# Side-chain chemistry of a minibinder against FabG

This site on FabG, the bacterial 3-oxoacyl-[acyl-carrier-protein] reductase, mixes nonpolar side chains with charged residues and exposed loop backbone. A binder has to cover the nonpolar surface while offering partners to the polar groups it separates from water.

The binder here is a 70-residue, three-helix protein. None of these designs has been made or assayed, so all structures and binding effects are predictions.

Target sequence: MDKLKGKVAVVVGGTSGIGEATAKLFAKEGAKVVVSGLKNDQGEAIVKSIENNGGTATFIQVDVTQKTSVDQCVNKVLDHYGTIDILYNGAGIHDAYKDALETDEQTFDQLIAVNVKGPYLFTNAILPIFLEKGKGNIINIGSQSTFVAGAGGNTYVTSKHAMGGFTKQLAYDFGDKGIKANLVAPGFVETPMTEGIEDERLKSIPEGRAGKTQEIANVALFLASEDASYVQGAEIKVDGGWTTGR

Starting binder sequence: SDSEEEAAAQVQDALLVFYEMYKEAADDSGQGLLDIEEGGEAQKKYLSAFKSGEMTKKEVREEFEAYLTQ

Co-folded model of the target and the binder:
Amino acid sequence: MDKLKGKVAVVVGGTSGIGEATAKLFAKEGAKVVVSGLKNDQGEAIVKSIENNGGTATFIQVDVTQKTSVDQCVNKVLDHYGTIDILYNGAGIHDAYKDALETDEQTFDQLIAVNVKGPYLFTNAILPIFLEKGKGNIINIGSQSTFVAGAGGNTYVTSKHAMGGFTKQLAYDFGDKGIKANLVAPGFVETPMTEGIEDERLKSIPEGRAGKTQEIANVALFLASEDASYVQGAEIKVDGGWTTGR
Amino acid sequence: SDSEEEAAAQVQDALLVFYEMYKEAADDSGQGLLDIEEGGEAQKKYLSAFKSGEMTKKEVREEFEAYLTQ
């Protein structure tokens, strides 16, 4: 079913992992997809995969930490597709569980720049387009670390909590202008690196397994679609229950 | 105990995060790319060292990062 037929979706962080799965799923559902990220080879490969499956996509390189790069990316999207309907803020980096004393100022700044400032820059560049149309859809990728400690270090957890507030305030301020803002909070995700070994992460997950990138993408699709027409300012956990006993 | 299980889970996730960060940093060049099998064996080694008490969580992170960048 073409749930996103004719929509233009900017998938920030669409070059790997959850973002890649989301870009592919949005295109499969009829969206014209912009895959955006730092790595040209990864982005072009994903675009080619989408096109080979009959979808529509383009890749636009971006450094989410730089306003000029973000503004140029948005301008290129408008030049190419004429509008934007969906913004998926999926770029993020992890601090590998470094505590506050292990985190130097440069690492702190970089995590905040990618995980918080990047979504801010893209949102501010695209909000005027949404306001002019009276319609727009923002999907922010948080984490189980949006709600609790224990799945990242001090800075990562801080940055993902910040995305909760960012999303809530967007929904509060712009909901009466036809703009949707919601957050998807993934848990632990499946990786080939644990094949043939005991995955210690599974012991703390009520469902007893890691999630698939497709399972996260499915929730992003729901939020992007008209099926979520009254879902606003939501923070949706897709973590196999990891946070529910915490 | 639950706290030991949580610590082991965190160590394992940190190793997976480091591998993904390294893989993305090396992808365009292909230089020094650690394959999945080598990464899996290294992961087993460092996780075992943590669980046995030979290495702390911090030591595992530092040693694994160093391993990936050699």
């Amino acid at each position: 079913m073409d749930k996103l037929k004719g929509k233009v979706a900017v998938v920030v962080g669409g070059t790997s992992g959850i973002g890649e799965a989301t870009a592919k799923l949005f295109a499969k559902e009829g969206a014209k997809v912009v895959v955006s990220g730092l790595k040209n080879d990864q982005g072009e490969a994903i675009v080619k995969s989408i096109e080979n499956n009959g979808g529509t996509a383009t890749f636009i390189q971006v450094d989410v930490t730089q306003k000029t790069s973000v503004d140029q990316c948005v301008n290129k999207v408008l030049d190419h597709y004429g509008t934007i309907d969906i913004l998926y803020n999926g770029a993020g980096i992890h601090d590998a569980y470094k505590d506050a004393l292990e985190t130097d100022e440069q690492t702190f700044d970089q995590l905040i720049a990618v995980n918080v400032k990047g979504p801010y820059l893209f949102t501010n560049a695209i909000l005027p387009i949404f306001l002019e149309k009276g319609k727009g859809n923002i999907i922010n990728i948080g984490s189980q670390s949006t709600f609790v400690a224990g799945a990242g270090g001090n800075t990562y957890v801080t940055s993902k909590h910040a995305m909760g507030g960012f999303t809530k305030q967007l929904a509060y301020d712009f909901g009466d202008k036809g703009i949707k803002a919601n957050l998807v909070a993934p848990g632990f995700v499946e990786t080939p690196m644990t094949e043939g070994i005991e995955d210690e992460r599974l012991k703390s997950i009520p469902e007893g397994r890691a999630g698939k990138t497709q399972e996260i993408a499915n929730v992003a699709l729901f939020l992007a679609s008209e099926d979520a027409s009254y879902v606003q300012g939501a923070e949706i956990k897709v973590d196999g229950g990891w946070t529910t006993g915490r | 105990s639950d706290s030991e299980e949580e610590a082991a889970a965190q160590v394992q996730d940190a190793l997976l995060v480091f591998y993904e960060m390294y893989k993305e940093a090396a992808d365009d060049s292909g230089q020094g790319l650690l394959d999945i099998e080598e990464g899996g064996e290294a992961q087993k080694k460092y996780l075992s060292a943590f669980k046995s008490g030979e290495m702390t969580k911090k030591e595992v992170r530092e040693e694994f990062e160093a391993y990936l960048t050699q």

Each variant is built on and compared with the working design, meaning the best sequence so far.

## Helix 1 near target Y97, and helix 2 near target P192

The binder substitution A14M is predicted to impair binding severely. In the starting design, this helix 1 alanine rests against target loop residues A96 and Y97. With methionine, the binder has no reliable placement on the target, so there are no new contacts to explain the loss. The working design is unchanged.

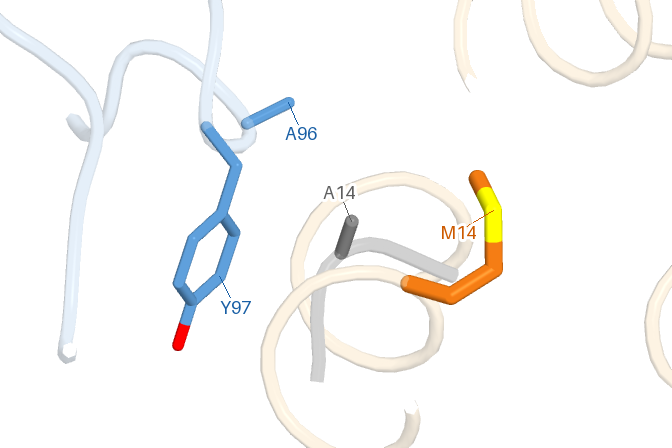
A14M laid onto the earlier design's pose near target A96 and Y97, with the old side chain gray, the new one orange and target residues blue. Each close-up shows one of several predicted models, with close polar atoms joined by dashes; a bond that most other predictions lack is treated as absent in the text.

With Q10Y, computed binding goes down sharply. Binder Q10, a turn earlier on helix 1, lies against target Y97 and hydrogen-bonds to the backbone of target G150. The variant's bound position is uncertain, but a rigid phenol may be unable to reproduce the hydrogen bond of the more flexible amide. Glutamine stays.

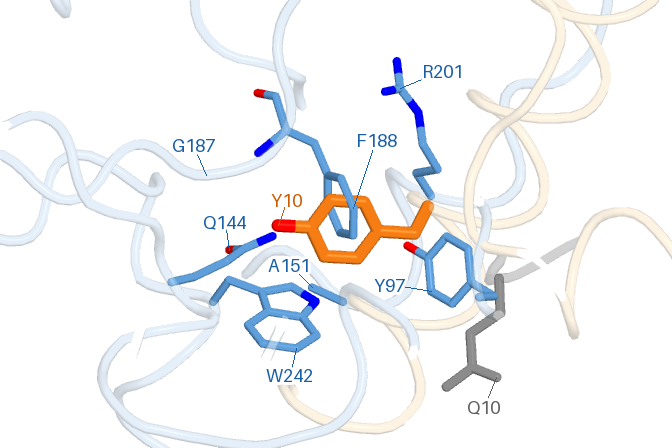
Q10Y laid onto the earlier pose, among target residues including Y97, A151, F188 and W242.

On helix 2, I36F brings a large fall in computed binding. Binder I36 makes a nonpolar contact with target P192, whereas the phenylalanine variant yields no dependable complex. Both side chains are hydrophobic, which suggests that size or shape matters here. The substitution is dropped.

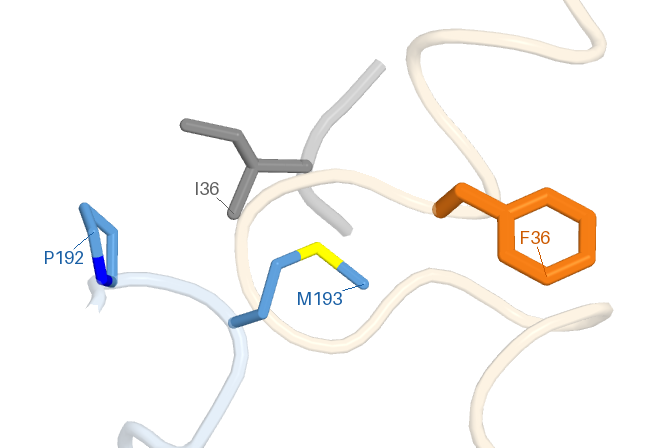
I36F superimposed on the earlier pose, beside target P192 and M193.

Back on helix 1, Q10I is predicted to impair binding greatly. Isoleucine could in principle cover target Y97, but its side chain cannot replace the glutamine's hydrogen bond to target G150. That explanation is an inference, since the variant cannot be placed with confidence. Q10 is retained.

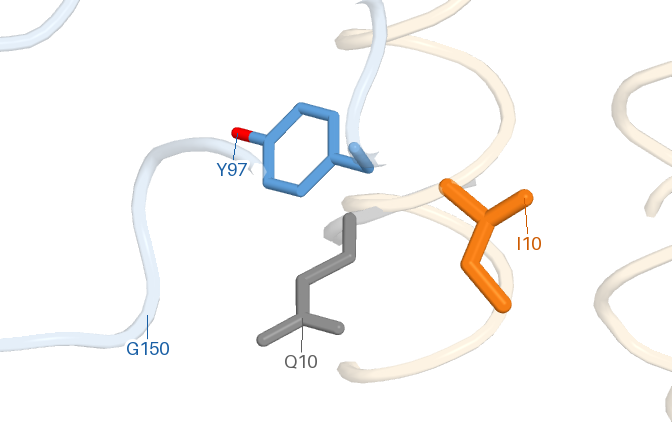
Q10I on the earlier pose, with target Y97 and G150.

Computed binding goes far down with I36W. The isoleucine's contact with target P192 gives way to an ill-defined complex, as it does with phenylalanine. A broad, flat ring may fit poorly where a compact aliphatic side chain meets the proline. The working design keeps I36.

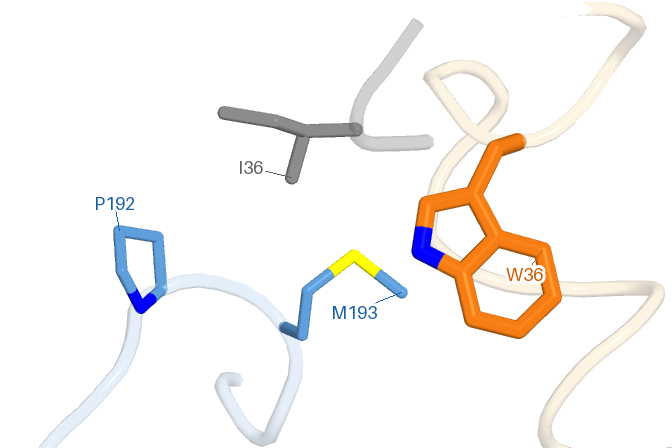
I36W laid onto the earlier pose, next to target P192 and M193.

## The polar face of helix 1

Together, E6R and D13L are predicted to impair binding severely. Binder E6 forms a salt bridge with target R246. Binder D13 forms another with target R201, hydrogen-bonds to target Y97 and touches target F188. The variant has no trustworthy bound arrangement, plausibly because both arginines lose their acidic partners and one is offered a like charge. Neither substitution can be blamed alone, and neither is kept.

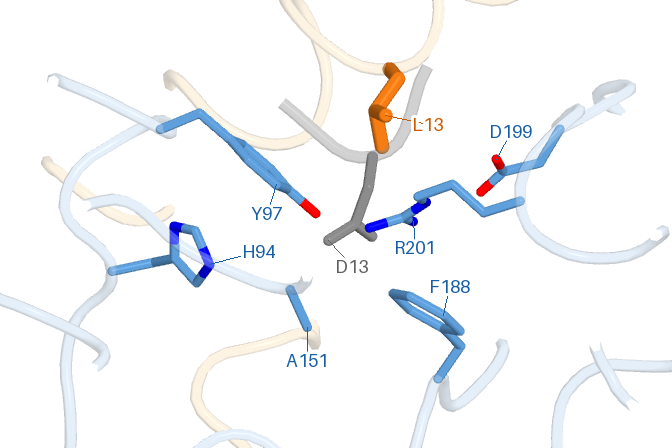
D13L with surrounding target residues, including Y97, F188 and R201.

E6D sends computed binding steeply down. Aspartate preserves the charge that pairs with target R246 but is one methylene shorter, and no convincing complex results. The salt bridge may depend on the reach of glutamate, although aspartate's lower helix propensity could also contribute. E6 remains.

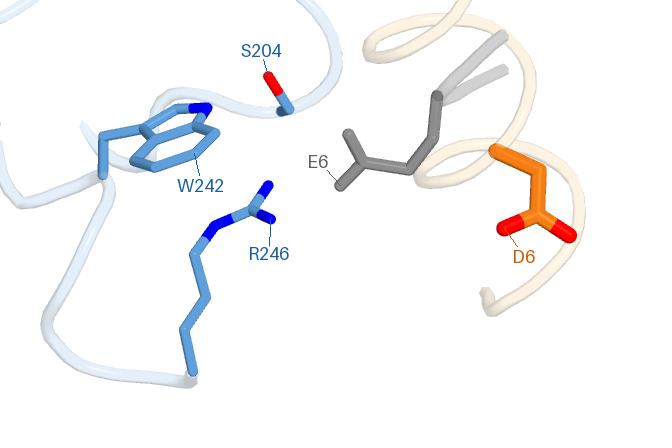
E6D superimposed on the earlier pose, near target S204, W242 and R246.

At the same position, E6I is predicted to impair binding heavily. Isoleucine has no charge to offer target R246, and the binder's placement becomes unreliable. Taken with the aspartate result, this suggests that the position needs both charge and length. The variant is set aside.

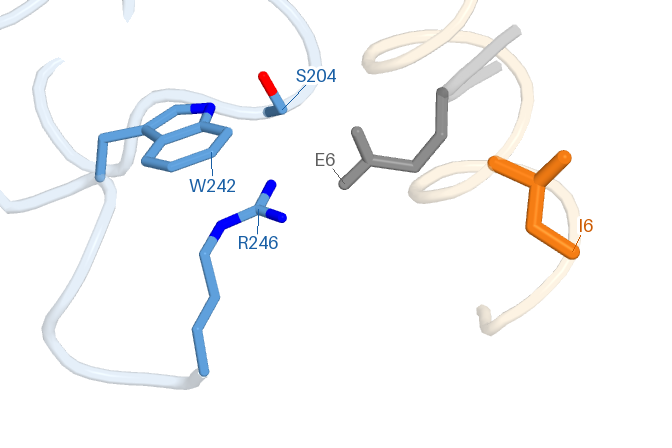
E6I on the earlier pose, with target S204, W242 and R246.

Q10M produces a large drop in computed binding. Methionine resembles glutamine in length and flexibility, but cannot donate a hydrogen bond to the backbone of target G150. Its own contacts are undetermined because the complex is so uncertain. Tyrosine, isoleucine and methionine all remove the amide, making that the simplest shared explanation. The starting sequence is still the working design.

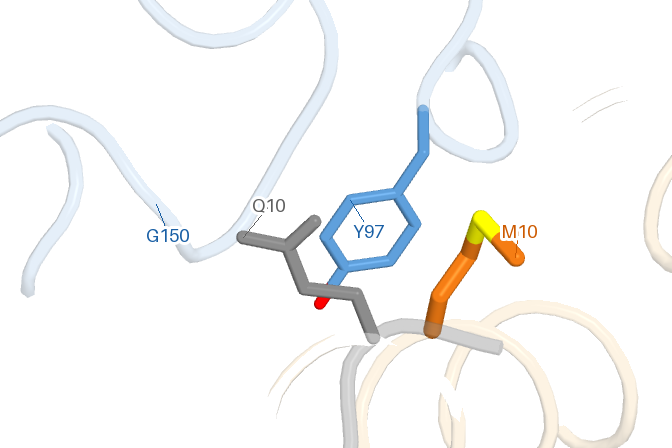
Q10M laid onto the earlier pose, beside target Y97 and G150.

## The target segment from P192 to R201

When Q12R is combined with G40W, computed binding goes down sharply. Binder Q12 lies along target D199 and E200 and hydrogen-bonds to the backbone of target E198 and E200. Binder G40, on helix 2, only grazes target M193. The variant settles into no credible position. Lost hydrogen bonds or the bulk of tryptophan could be responsible, and both substitutions are discarded.

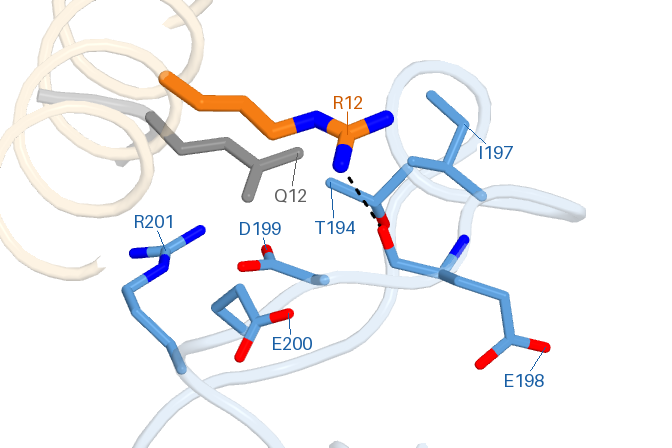
Q12R beside target T194 and the stretch from I197 to R201.

The pair G39V and G40K is predicted to improve binding greatly. Both binder glycines scarcely reach target M193, whereas V39 rests against it. Binder K40 lies across target M193 and I197 and hydrogen-bonds to the backbone of target P192 and E195. Lysine seems suited to this surface, with a hydrocarbon stem for nonpolar neighbors and an amine for backbone carbonyls. Replacing glycines may also steady helix 2.

Elsewhere, binder E24 gains a salt bridge with target K39, and binder I36 reaches target M193. Binder L16 and K44 lose their contacts with target T191 and I197, respectively, and binder Q43 loses its hydrogen bond to the target M193 backbone. The credit belongs to the pair, and both substitutions enter the working design.

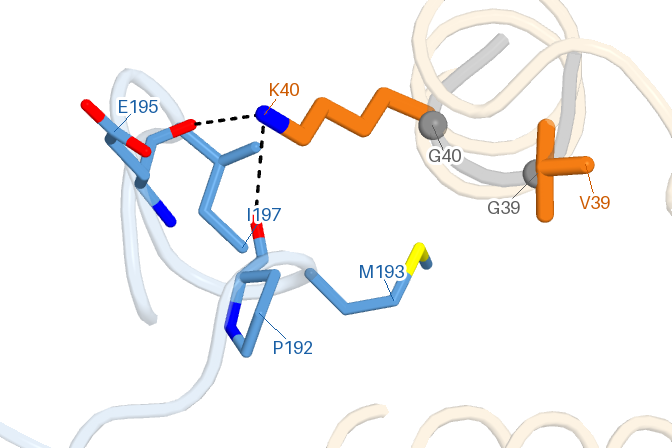
G39V and G40K with target P192, M193, E195 and I197.

## The target loops around Y97 and K39

On this working design, A14M is predicted to improve binding. Binder A14 now touches only target Y97, and methionine keeps that contact, perhaps covering the ring more fully. Binder Q12 gains contact with target R201 but loses its hydrogen bond to target E198. At target A96, binder M21 takes over from V17, and binder R61 adds a hydrogen bond to the backbone.

The same substitution is strongly disfavored in the starting design, so its effect depends on context. The altered helix 2 may anchor the binder well enough to accommodate methionine. M14 is carried forward.

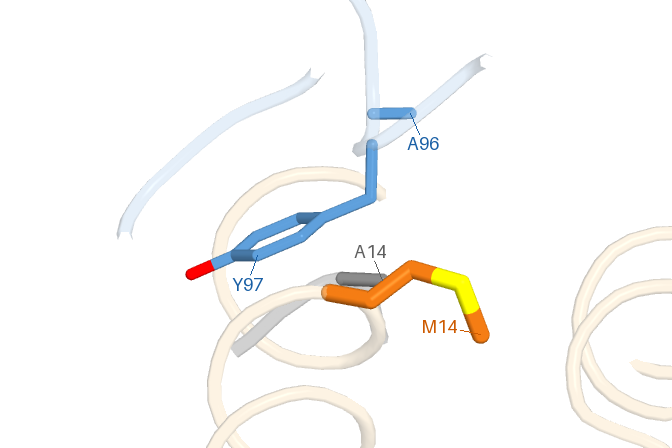
A14M beside target A96 and Y97.

E24D with D28W leaves computed binding about the same. Binder E24, on helix 1, meets target K39 through packing, a salt bridge and a backbone hydrogen bond, while D24 makes no lasting target contact. In the following loop, binder D28 trades its own salt bridge with target K39 for a tryptophan contact with target L38. Binder K58 also reaches target E102, and binder M21 leaves target A96. The gains may offset the losses, or this region may contribute little. The working design does not change.

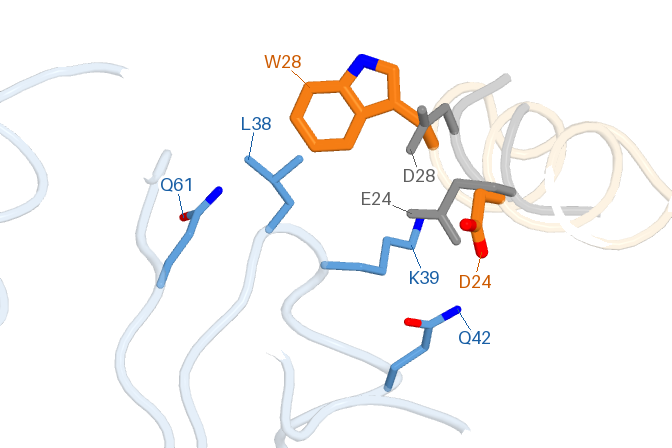
E24D and D28W near target L38, K39, Q42 and Q61.

## The surfaces around target I197 and A96

Computed binding falls a long way with Q12K and K40H. Binder K12 still touches target R201 and hydrogen-bonds to the target E198 backbone, but lacks glutamine's contacts with target D199 and E200, including the hydrogen bond to the E200 backbone. Binder H40 still covers target M193 and I197, without lysine's hydrogen bonds to target P192 and E195.

Binder D27 gains a salt bridge with target K39, while binder I36 leaves target P192 and binder R61 loses its hydrogen bond to target A96. Poorer pairing with the target backbone is a plausible cause, though the two substitutions cannot be separated. Q12 and K40 stay.

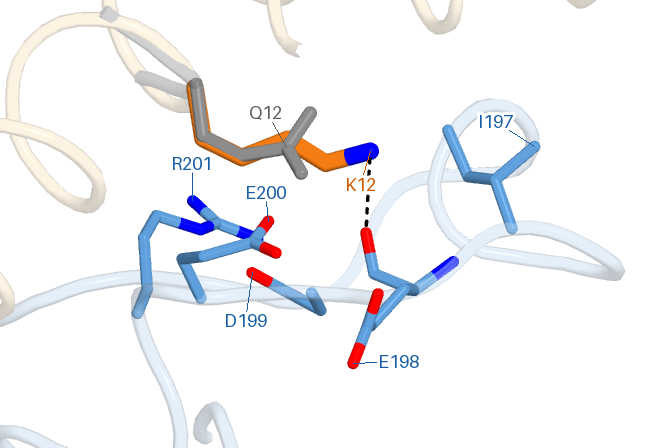
Q12K alongside target I197, E198, D199, E200 and R201.

With L16F and F18L, both on helix 1, computed binding goes up. Binder F16 keeps leucine's contacts with target M193, T194 and R201 and extends to target I197 and D199. Binder L18 touches target A96, just as phenylalanine does. The contacts suggest that the ring at position 16 fills its space more completely, but no variant isolates that effect. Both substitutions are kept.

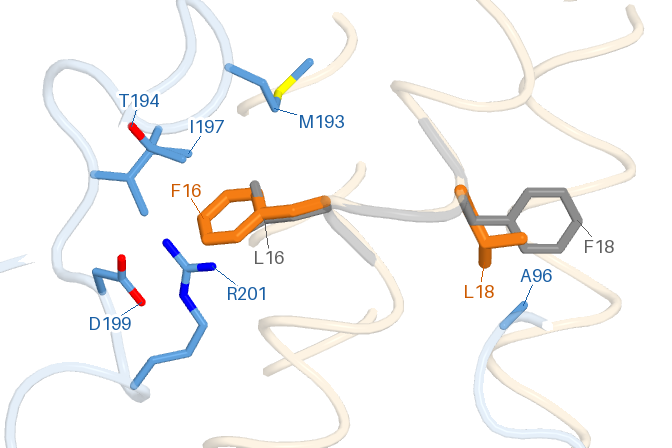
L16F and F18L with target A96, M193, T194, I197, D199 and R201.

## The whole interface

The best design of the series carries A14M, L16F, F18L, G39V and G40K. It is predicted to bind far better than the start, and its interface is modelled with confidence.

Final binder sequence: SDSEEEAAAQVQDMLFVLYEMYKEAADDSGQGLLDIEEVKEAQKKYLSAFKSGEMTKKEVREEFEAYLTQ

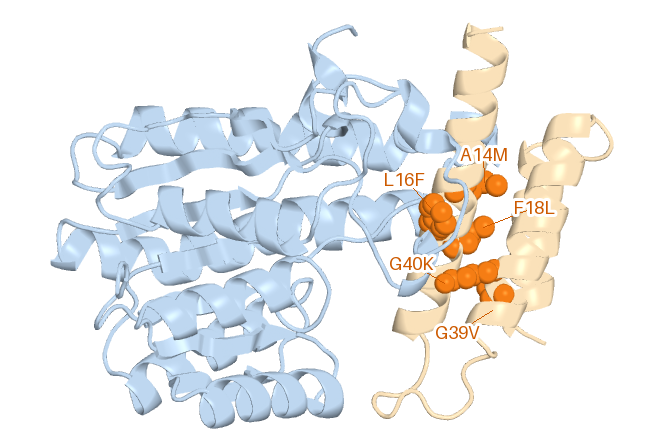
The final complex, with the target pale blue, the binder pale orange and side chains that differ from the start as orange spheres.

The predictions favor closely matched polar groups early in helix 1: glutamate at binder position 6 to reach target R246, and glutamine at 10 for target Y97 and the G150 backbone. They also support keeping binder D13 against target Y97 and R201, and binder Q12 beside target E200, although these two are changed only in pairs.

Around target P192, M193 and I197, they favor nonpolar coverage from binder F16, I36 and V39, with a lysine at 40 that also hydrogen-bonds to the target backbone. Leucine at binder position 18 suffices for target A96. The evidence for positions 16, 18, 39 and 40 likewise comes from pairs. Methionine at 14 is favored only in the background containing V39 and K40, while binder positions 24 and 28 appear more tolerant.

The predictions argue against shortening or neutralizing binder E6, removing the amide at 10 or placing an aromatic ring at 36, at least in the starting background. They also caution against swaps that keep nonpolar contact but give up hydrogen bonds to the target backbone at P192 and E195.